The target is a STAS/SEC14 domain-containing protein from Bacteroidota.

Target sequence: MITIAENAQYSLKVDISKNRAFLKINGFWRNKEDIPGYLHDWDEAIHKLTKDFTLLTDATDMTIHPGDVRDVHSKAQEKIINAGVKKVAELHSKSVASMQLDGVSSESGMPKKNFNNKEEALKWLDA

Starting minibinder sequence: SRERREAYRVVKRLFRRRGIRDRELFRRFLKLMLEIVDQALDEPKFTLGDVRKAVPYVLGRLIPPENRRLFFRELMKLFRKVIRVRDRR

Backbone model:
Amino acid sequence: MITIAENAQYSLKVDISKNRAFLKINGFWRNKEDIPGYLHDWDEAIHKLTKDFTLLTDATDMTIHPGDVRDVHSKAQEKIINAGVKKVAELHSKSVASMQLDGVSSESGMPKKNFNNKEEALKWLDA
Amino acid sequence: SRERREAYRVVKRLFRRRGIRDRELFRRFLKLMLEIVDQALDEPKFTLGDVRKAVPYVLGRLIPPENRRLFFRELMKLFRKVIRVRDRR
């Protein structure tokens, strides 16, 4: 497990042997300045992954991310899709977070499924 | 909390005033408003400006267009009070 980034707003890690990325989204992101390295960190993670990688996104602690941040999420999803992601599992506990990310994912076409149980999400990614 | 109860009263009044009787829609919308109330109370850097962006997003997804102006106006009054309560803490 390689840590690409770990801070108060997010963590991004890669398991090369599984060809899998792990994203944790925490709390409130008001704008791009709250997460200045986020898109660059995704570029670094993608360089360590190969085609057909899988992604687990833990959004269980994600709250409201206003409009400017939604553009950042859209750009990140574009990078992930262009890099050849096969499956994305997202963990949610809050309706506002799932509503926001579902909106972004419907526009991007990311191959995503929502879960409220980590074990089920991982089993689905492994299938 | 007192702020969550006030949010309930405001949302209930808005649904009644506009004749919206969809109970599932009421429950979904209320849940989202309570989540925003919680964030406004718990996050010091969450501002009324952030609410002004978040509320229209939810309205656009759940509330019919003809009701959005009334809902926005009344919800902004609610959140102005919520932010004042947080700032006094």
């Amino acid at each position: 497990m390689i840590t690409i980034a770990e801070n108060a707003q997010y963590s991004l890690k890669v398991d090369i042997s599984k060809n899998r990325a792990f994203l944790k989204i925490n709390g409130f992101w008001r704008n791009k300045e709250d997460i200045p390295g986020y898109l660059h960190d995704w570029d670094e993670a993608i360089h360590k992954l190969t085609k057909d990688f899988t992604l687990l996104t833990d959004a269980t602690d994600m709250t409201i991310h206003p409009g400017d941040v939604r553009d950042v999420h859209s750009k990140a999803q574009e990078k992930i899709i262009n890099a050849g992601v096969k499956k994305v599992a997202e963990l949610h506990s809050k309706s506002v977070a799932s509503m926001q990310l579902d909106g972004v994912s419907s526009e991007s076409g990311m191959p995503k499924k929502n879960f409220n149980n980590k074990e089920e999400a991982l089993k689905w990614l492994d299938a | 909390s007192r702020e969550r109860r006030e949010a309930y009263r405001v949302v209930k009044r808005l649904f009644r005033r506009r004749g919206i009787r969809d109970r599932e829609l009421f429950r979904r919308f209320l849940k989202l408003m309570l989540e925003i109330v919680d964030q406004a109370l718990d996050e010091p850097k969450f501002t009324l400006g952030d609410v002004r962006k978040a509320v229209p997003y939810v309205l656009g997804r759940l509330i019919p267009p003809e009701n959005r102006r009334l809902f926005f106006r009344e919800l902004m009054k609610l959140f102005r009070k919520v932010i004042r309560v947080r700032d006094r803490r």

All structures and binding effects described here are computed predictions, not laboratory measurements.

## Step 1: E35Y+K45T+A54W

In the starting binder, Glu35 on helix 2 hydrogen-bonds to the backbone of target Ser95 and Val96. The binder's loop residue Lys45 meets target Phe28 and Arg30, and its Ala54, on helix 3, rests against target Ile64. The predicted effect of replacing all three is strongly negative. No reliable binding arrangement emerges. The two new rings may crowd the interface, but their effects cannot be separated here.

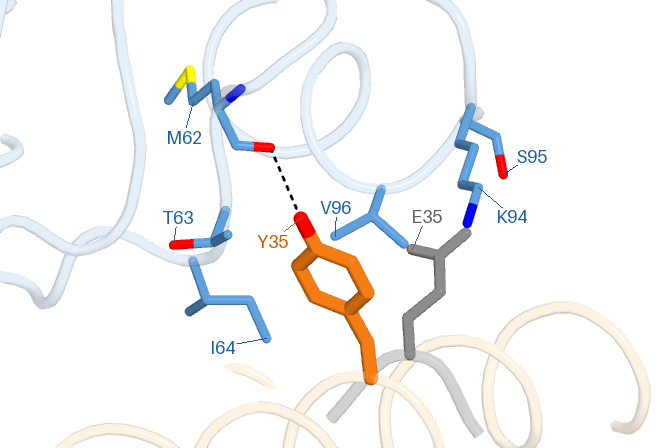
E35Y near target Ile64 and Lys94 to Val96, with the old side chain gray, the new one orange and target residues blue. Dashes in these pictures mark polar contacts in a single prediction; a bond that most other predictions lack is treated as absent in the text.

## Step 2: L32R

Leu32, on helix 2 of the starting binder, lies against target Ser95, Val96 and Met99. With arginine there, predicted affinity is lower. The binder's placement becomes uncertain, plausibly because a long, charged side chain suits this largely nonpolar patch poorly.

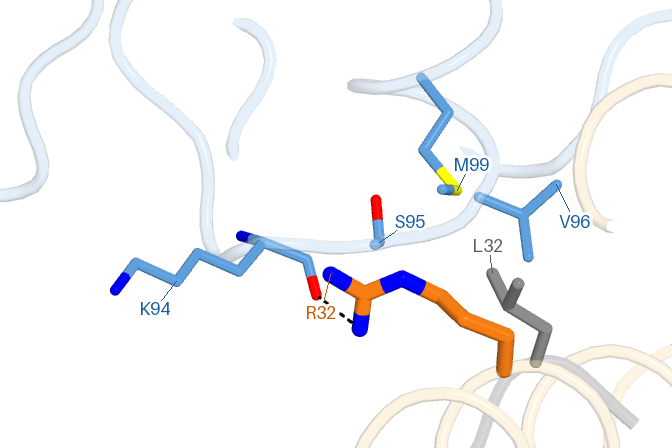
L32R beside target Ser95, Val96 and Met99.

## Step 3: Q39Y+K45L+T47W

Binder Gln39, on helix 2, hydrogen-bonds to target Thr63 and the Ile64 backbone. In the binder's loop, Lys45 contacts target Phe28 and Arg30, while Thr47 only grazes the latter. The combination is computed to be highly unfavorable, and gives no trustworthy complex. Losing the glutamine's hydrogen bonds is one possible cause among the three changes.

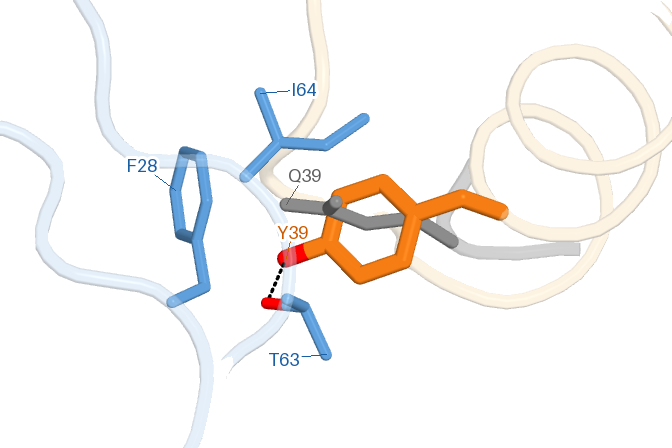
Q39Y with target Phe28, Thr63 and Ile64.

## Step 4: A54V

The starting design is still the reference, and its Ala54 touches target Ile64. Valine is predicted to stabilize the complex, making this the best design so far. Val54 keeps the same partner, and its extra methyl groups probably fit the isoleucine more snugly. The gain comes despite lost packing between binder Lys31, Lys53 and Tyr57 and target Ser95, Pro66 and Arg70, respectively.

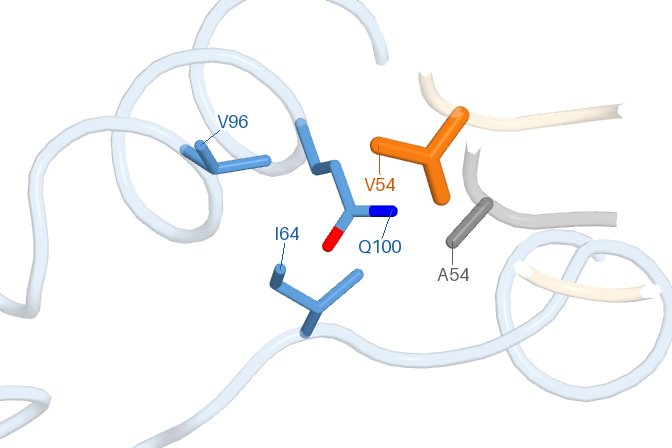
A54V with target Ile64, Val96 and Gln100.

## Step 5: D50W

In the A54V design, Asp50 on helix 3 forms a salt bridge with target Arg30. Predicted affinity is much lower with tryptophan. The variant has no dependable docked position; the likely reason is that a bulky, neutral ring cannot replace the charge pair.

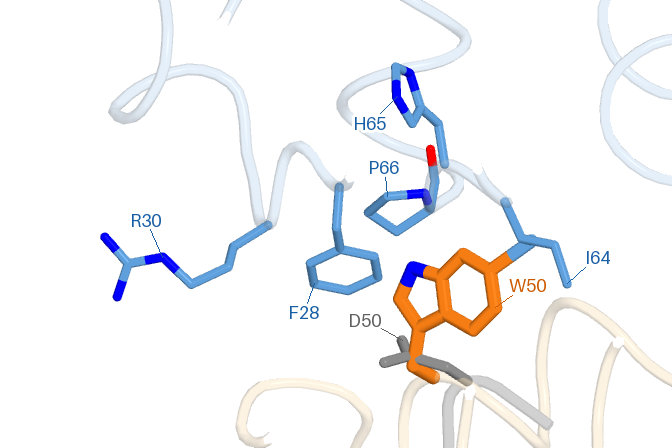
D50W among target Phe28, Arg30 and Pro66.

## Step 6: E35W

Binder Glu35 now touches target Ser95 and hydrogen-bonds to the backbone of target Val96. Tryptophan is predicted to destabilize the complex severely, leaving its geometry unresolved. An indole cannot accept hydrogen bonds as a carboxylate does, which may matter as much as its size.

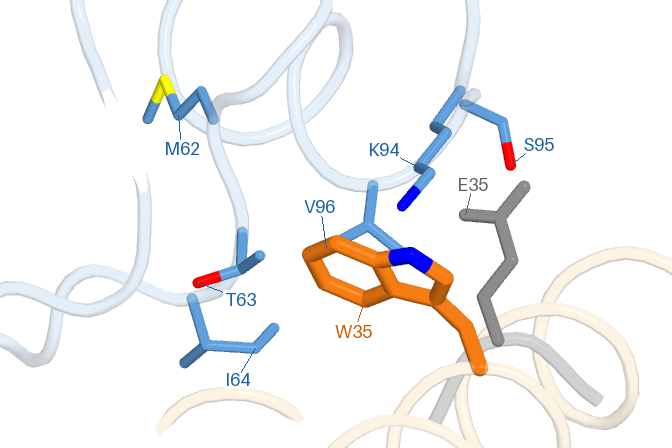
E35W near target Met62 to Ile64 and Lys94 to Val96.

## Step 7: L32A

This mutation shortens binder Leu32, which contacts target Ser95, Val96 and Met99. The predicted effect is strongly positive, and L32A joins A54V in the best design so far. Ala32 only brushes target Val96 and Met99, while binder Asp50 gains contact with target Pro66. A small, helix-friendly residue may let the surfaces settle together better than leucine or arginine allows.

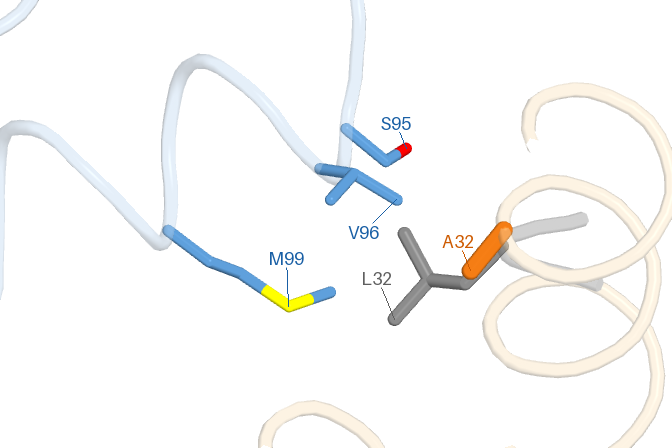
L32A facing target Ser95, Val96 and Met99.

## Step 8: R61N

Binder Arg61, on helix 3, lies against target Met99. Asparagine leaves predicted affinity essentially unchanged and is not carried forward. Asn61 still reaches the methionine, suggesting that this contact needs neither arginine's length nor its charge.

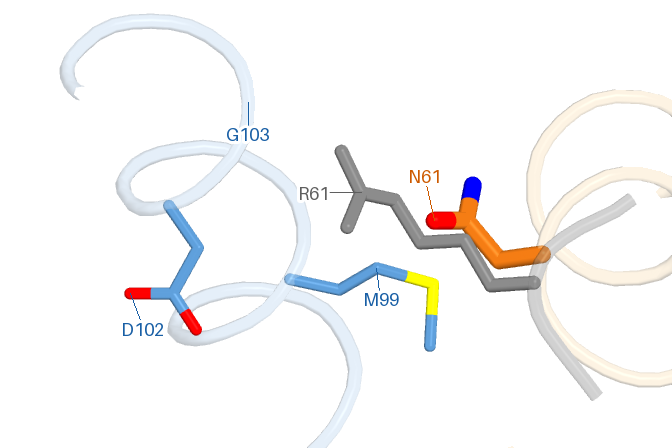
R61N with target Met99, Asp102 and Gly103.

## Step 9: E35T

In the L32A+A54V design, Glu35 contacts target Lys94 and Ser95 and hydrogen-bonds to the backbone of target Ser95 and Val96. Threonine is computed to be very unfavorable. Binder Thr35 and Ile36 now both touch target Val96, but the hydrogen bonds are gone. Threonine is probably too short to make them, and the new packing does not appear to compensate.

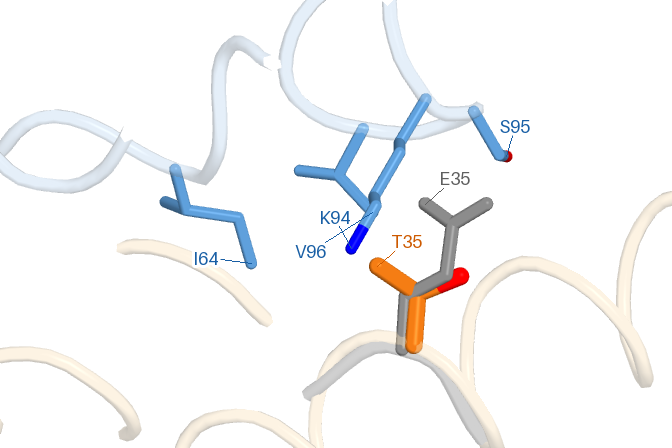
E35T beside target Ile64 and Lys94 to Val96.

## Step 10: V54A+Y57M+R61H

Along binder helix 3, Val54 contacts target Ile64, and Arg61 contacts target Met99. Binder Tyr57 lies against target Met99 and Gln100 and hydrogen-bonds to the methionine's backbone. Predicted affinity is far lower after the three mutations.

Ala54 retains its partner, but Met57 reaches only target Gln100, and His61 scarcely meets target Met99. Binder Val58 and Leu62 also lose that methionine, while Val58 gains target Ile64 and binder Gln39 bonds to target Thr63. Reversing the favorable A54V and loosening the hold on Met99 may both contribute.

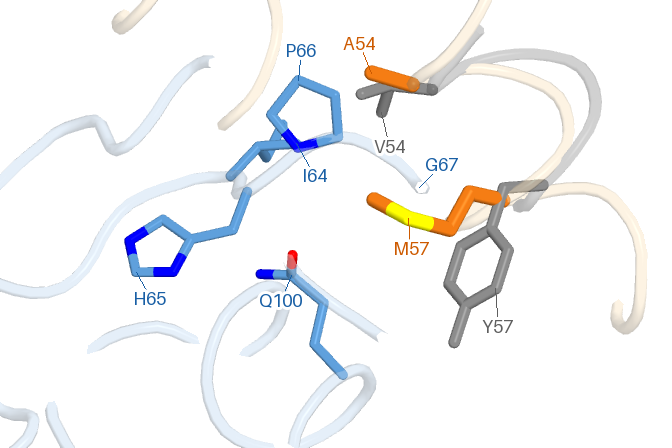
Y57M and V54A, with the old binder laid onto the new pose, near target Ile64 to Gly67 and Gln100.

## Step 11: F46R+D50N+L62F

The binder's loop residue Phe46 sits against target Phe28 and Ile64. On its helix 3, Asp50 pairs with target Arg30 and touches target Pro66, and Leu62 meets target Met99. These mutations are predicted to destabilize the complex greatly. The new contacts cannot be read reliably, but losing an aromatic contact and an acid while adding positive charge near target Arg30 is a plausible cause.

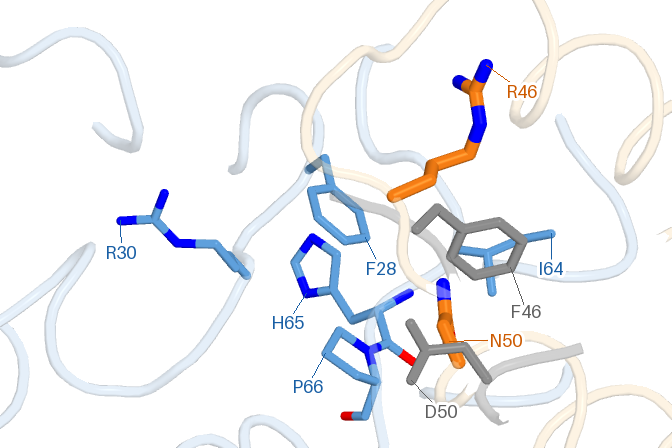
D50N and F46R with target Phe28, Arg30, Ile64 and Pro66.

## Step 12: E35I

Isoleucine replaces binder Glu35, the hydrogen-bond partner of the target's Ser95 and Val96 backbone. The predicted effect is sharply negative, with no well-defined binding mode. A purely nonpolar side chain presumably leaves those backbone groups unsatisfied.

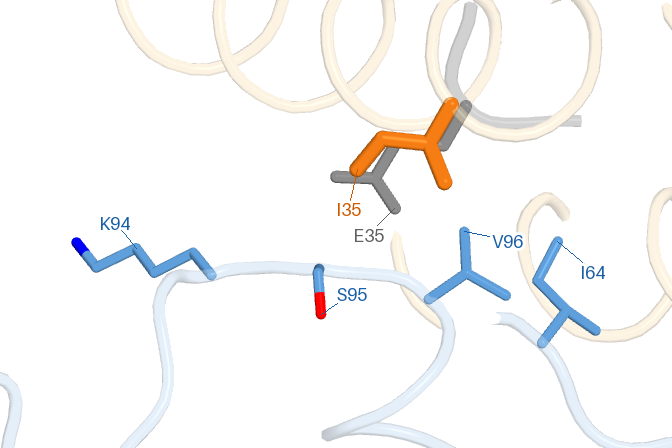
E35I near target Ile64 and Lys94 to Val96.

## Step 13: E35N

Here a shorter, neutral amide takes the place of binder Glu35 against target Lys94 to Val96. It is computed to be strongly unfavorable. Asn35 touches target Ile64 and Val96 and keeps the backbone hydrogen bond to Val96, but not to Ser95. Binder Lys31 also loses its bond to the backbone of target Ser93. Polarity alone seems insufficient without glutamate's reach or charge.

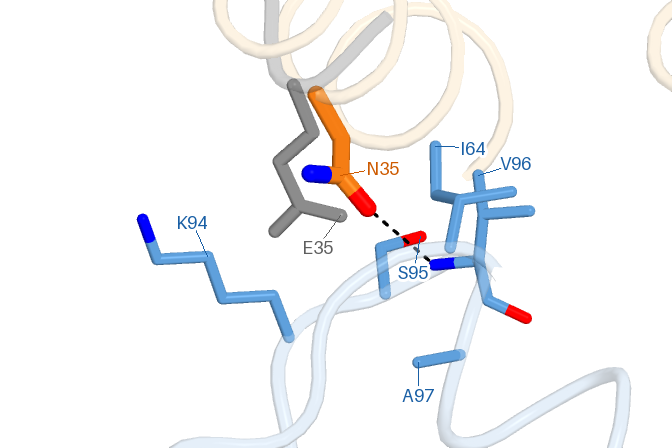
E35N with target Ile64 and Lys94 to Ala97.

## Step 14: E35Y

Tyrosine, part of the combination in step 1, now appears alone in place of binder Glu35, which bonds to the backbone of target Ser95 and Val96. Predicted affinity is much lower, and the binder cannot be placed with confidence. In this background E35Y is damaging by itself, probably because the ring cannot reproduce glutamate's hydrogen bonding.

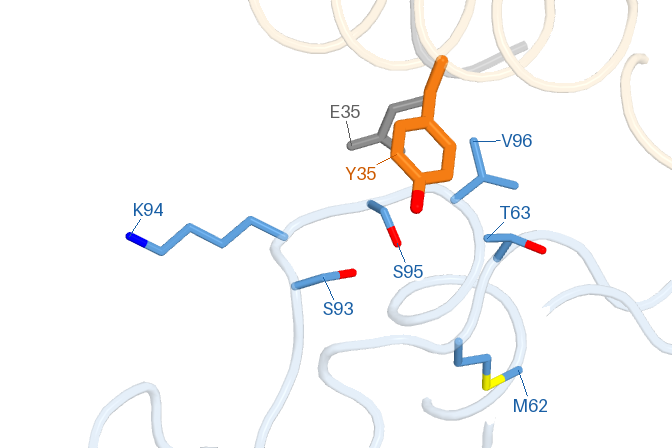
E35Y among target Met62, Thr63 and Ser93 to Val96.

## Step 15: R61W

This step puts tryptophan where binder Arg61 contacts target Met99. The predicted effect is about neutral, so arginine stays. Trp61 touches target Asp102 as well as Met99, without apparent benefit. Together with R61N, this suggests a position that tolerates very different side chains.

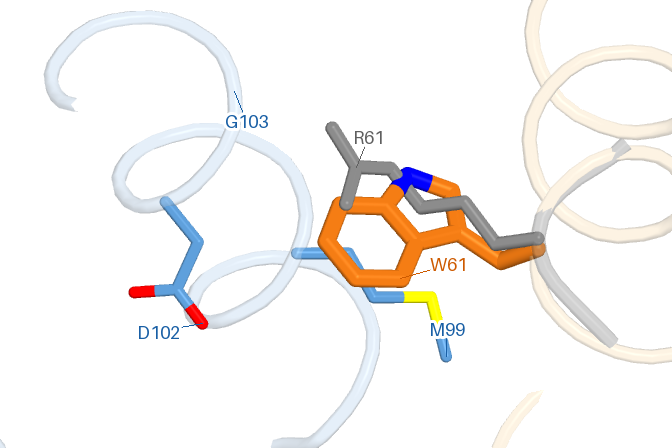
R61W beside target Met99, Asp102 and Gly103.

## Step 16: A32P

Binder Ala32 makes only glancing contact with target Val96 and Met99. Proline is predicted to destabilize the complex substantially. Pro32 sits against target Ser95, Val96 and Met99, yet binder Tyr57 loses its hold on Met99, and binder Lys31 its bond to target Ser93. Proline lacks the backbone NH that a helix uses, so it may distort helix 2 and shift the interface.

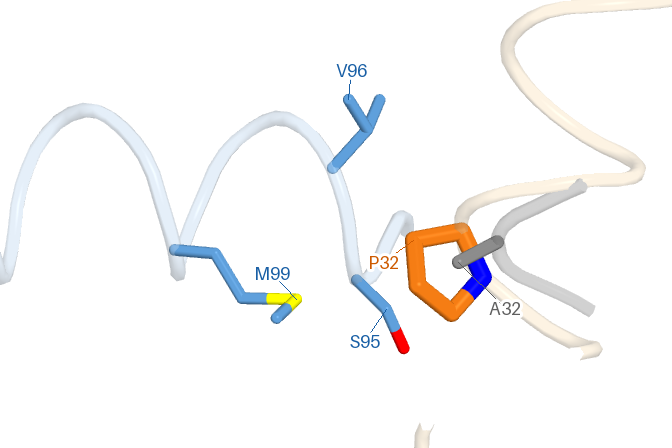
A32P with target Ser95, Val96 and Met99.

## Step 17: K45R+K53Y+Y57M

The best design so far remains L32A+A54V. Its Lys45 makes a backbone hydrogen bond to target Arg30, its Lys53 on helix 3 has no consistent partner, and its Tyr57 contacts target Met99 and Gln100, bonding to the Met99 backbone. Predicted affinity is higher with these mutations, and all three are carried forward.

Arg45 keeps the backbone bond, lies against target Phe28 and Arg30, and adds a salt bridge to target Asp34. Tyr53 covers target Pro66 and Gly67. Met57 retains both of tyrosine's packing partners, while binder Arg61 now supplies a hydrogen bond to the target's Met99 backbone. The new charge pair and the ring against proline are plausible gains, but no mutation can be credited individually.

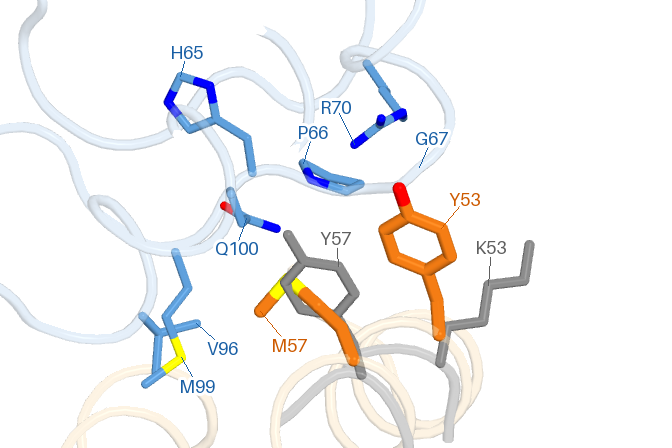
Y57M and K53Y near target Pro66, Gly67, Met99 and Gln100.

## Step 18: I36K+R45A+R61W

In the updated binder, Ile36 on helix 2 touches target Ile64, Arg45 engages target Phe28, Arg30 and Asp34, and Arg61 contacts and hydrogen-bonds to target Met99. The combination is computed to be very unfavorable, and yields no credible bound structure. Placing a charge beside target Ile64 and removing the salt bridge are likely costs. R61W was neutral earlier, but may not be now that Arg61 makes a hydrogen bond.

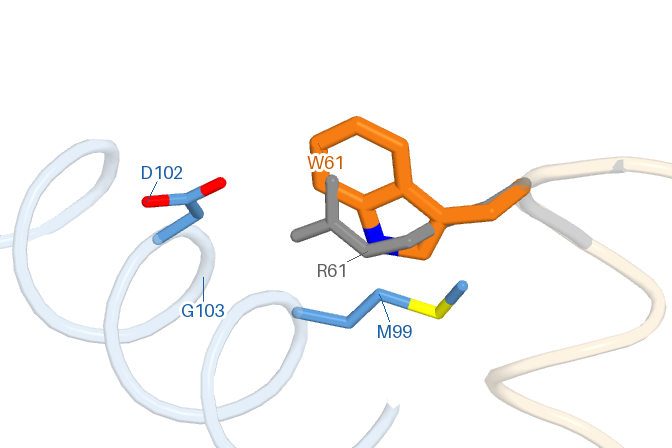
R61W, with the variant laid onto the earlier design's pose, near target Met99, Asp102 and Gly103.

## The resulting design

The best design overall comes from step 17 and carries L32A+K45R+K53Y+A54V+Y57M. Its predicted affinity is far higher than that of the start, and its interface is modelled with confidence.

Final sequence: SRERREAYRVVKRLFRRRGIRDRELFRRFLKAMLEIVDQALDEPRFTLGDVRYVVPMVLGRLIPPENRRLFFRELMKLFRKVIRVRDRR

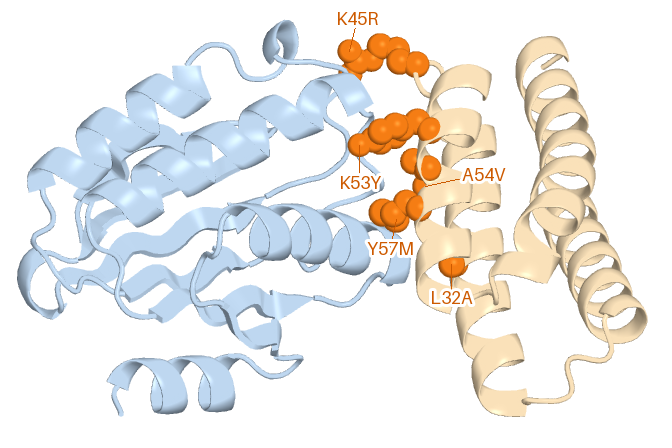
The whole final complex, with the target pale blue, the binder pale orange and side chains that differ from the start as orange spheres.

## What this target wants from a binder

The predictions most clearly favor glutamate at binder position 35, hydrogen-bonded to the backbone of target Ser95 and Val96. Threonine, asparagine, isoleucine, tyrosine and tryptophan are each strongly unfavorable there. At binder position 32, alanine is preferred to leucine, and arginine and proline are disfavored.

Target Ile64 is met by the binder's nonpolar Ile36, Phe46 and Val54, with Gln39 bonding to its backbone. Of these, only the preference for valine over alanine at 54 is isolated. Target Met99 is covered by binder Met57, Val58, Arg61 and Leu62, with position 61 tolerant of substitution, at least alongside Tyr57.

Near target Arg30, the predictions favor keeping binder Asp50 for its salt bridge. They also favor, as a set, binder Arg45 reaching target Asp34, Tyr53 against target Pro66, and Met57. They argue against bulk at binder position 50 and, less directly, against new charges around target Ile64. Added contact alone is a poor guide: Trp61 and Pro32 both touch more of the target than the binder residues they replace, and neither raises predicted affinity.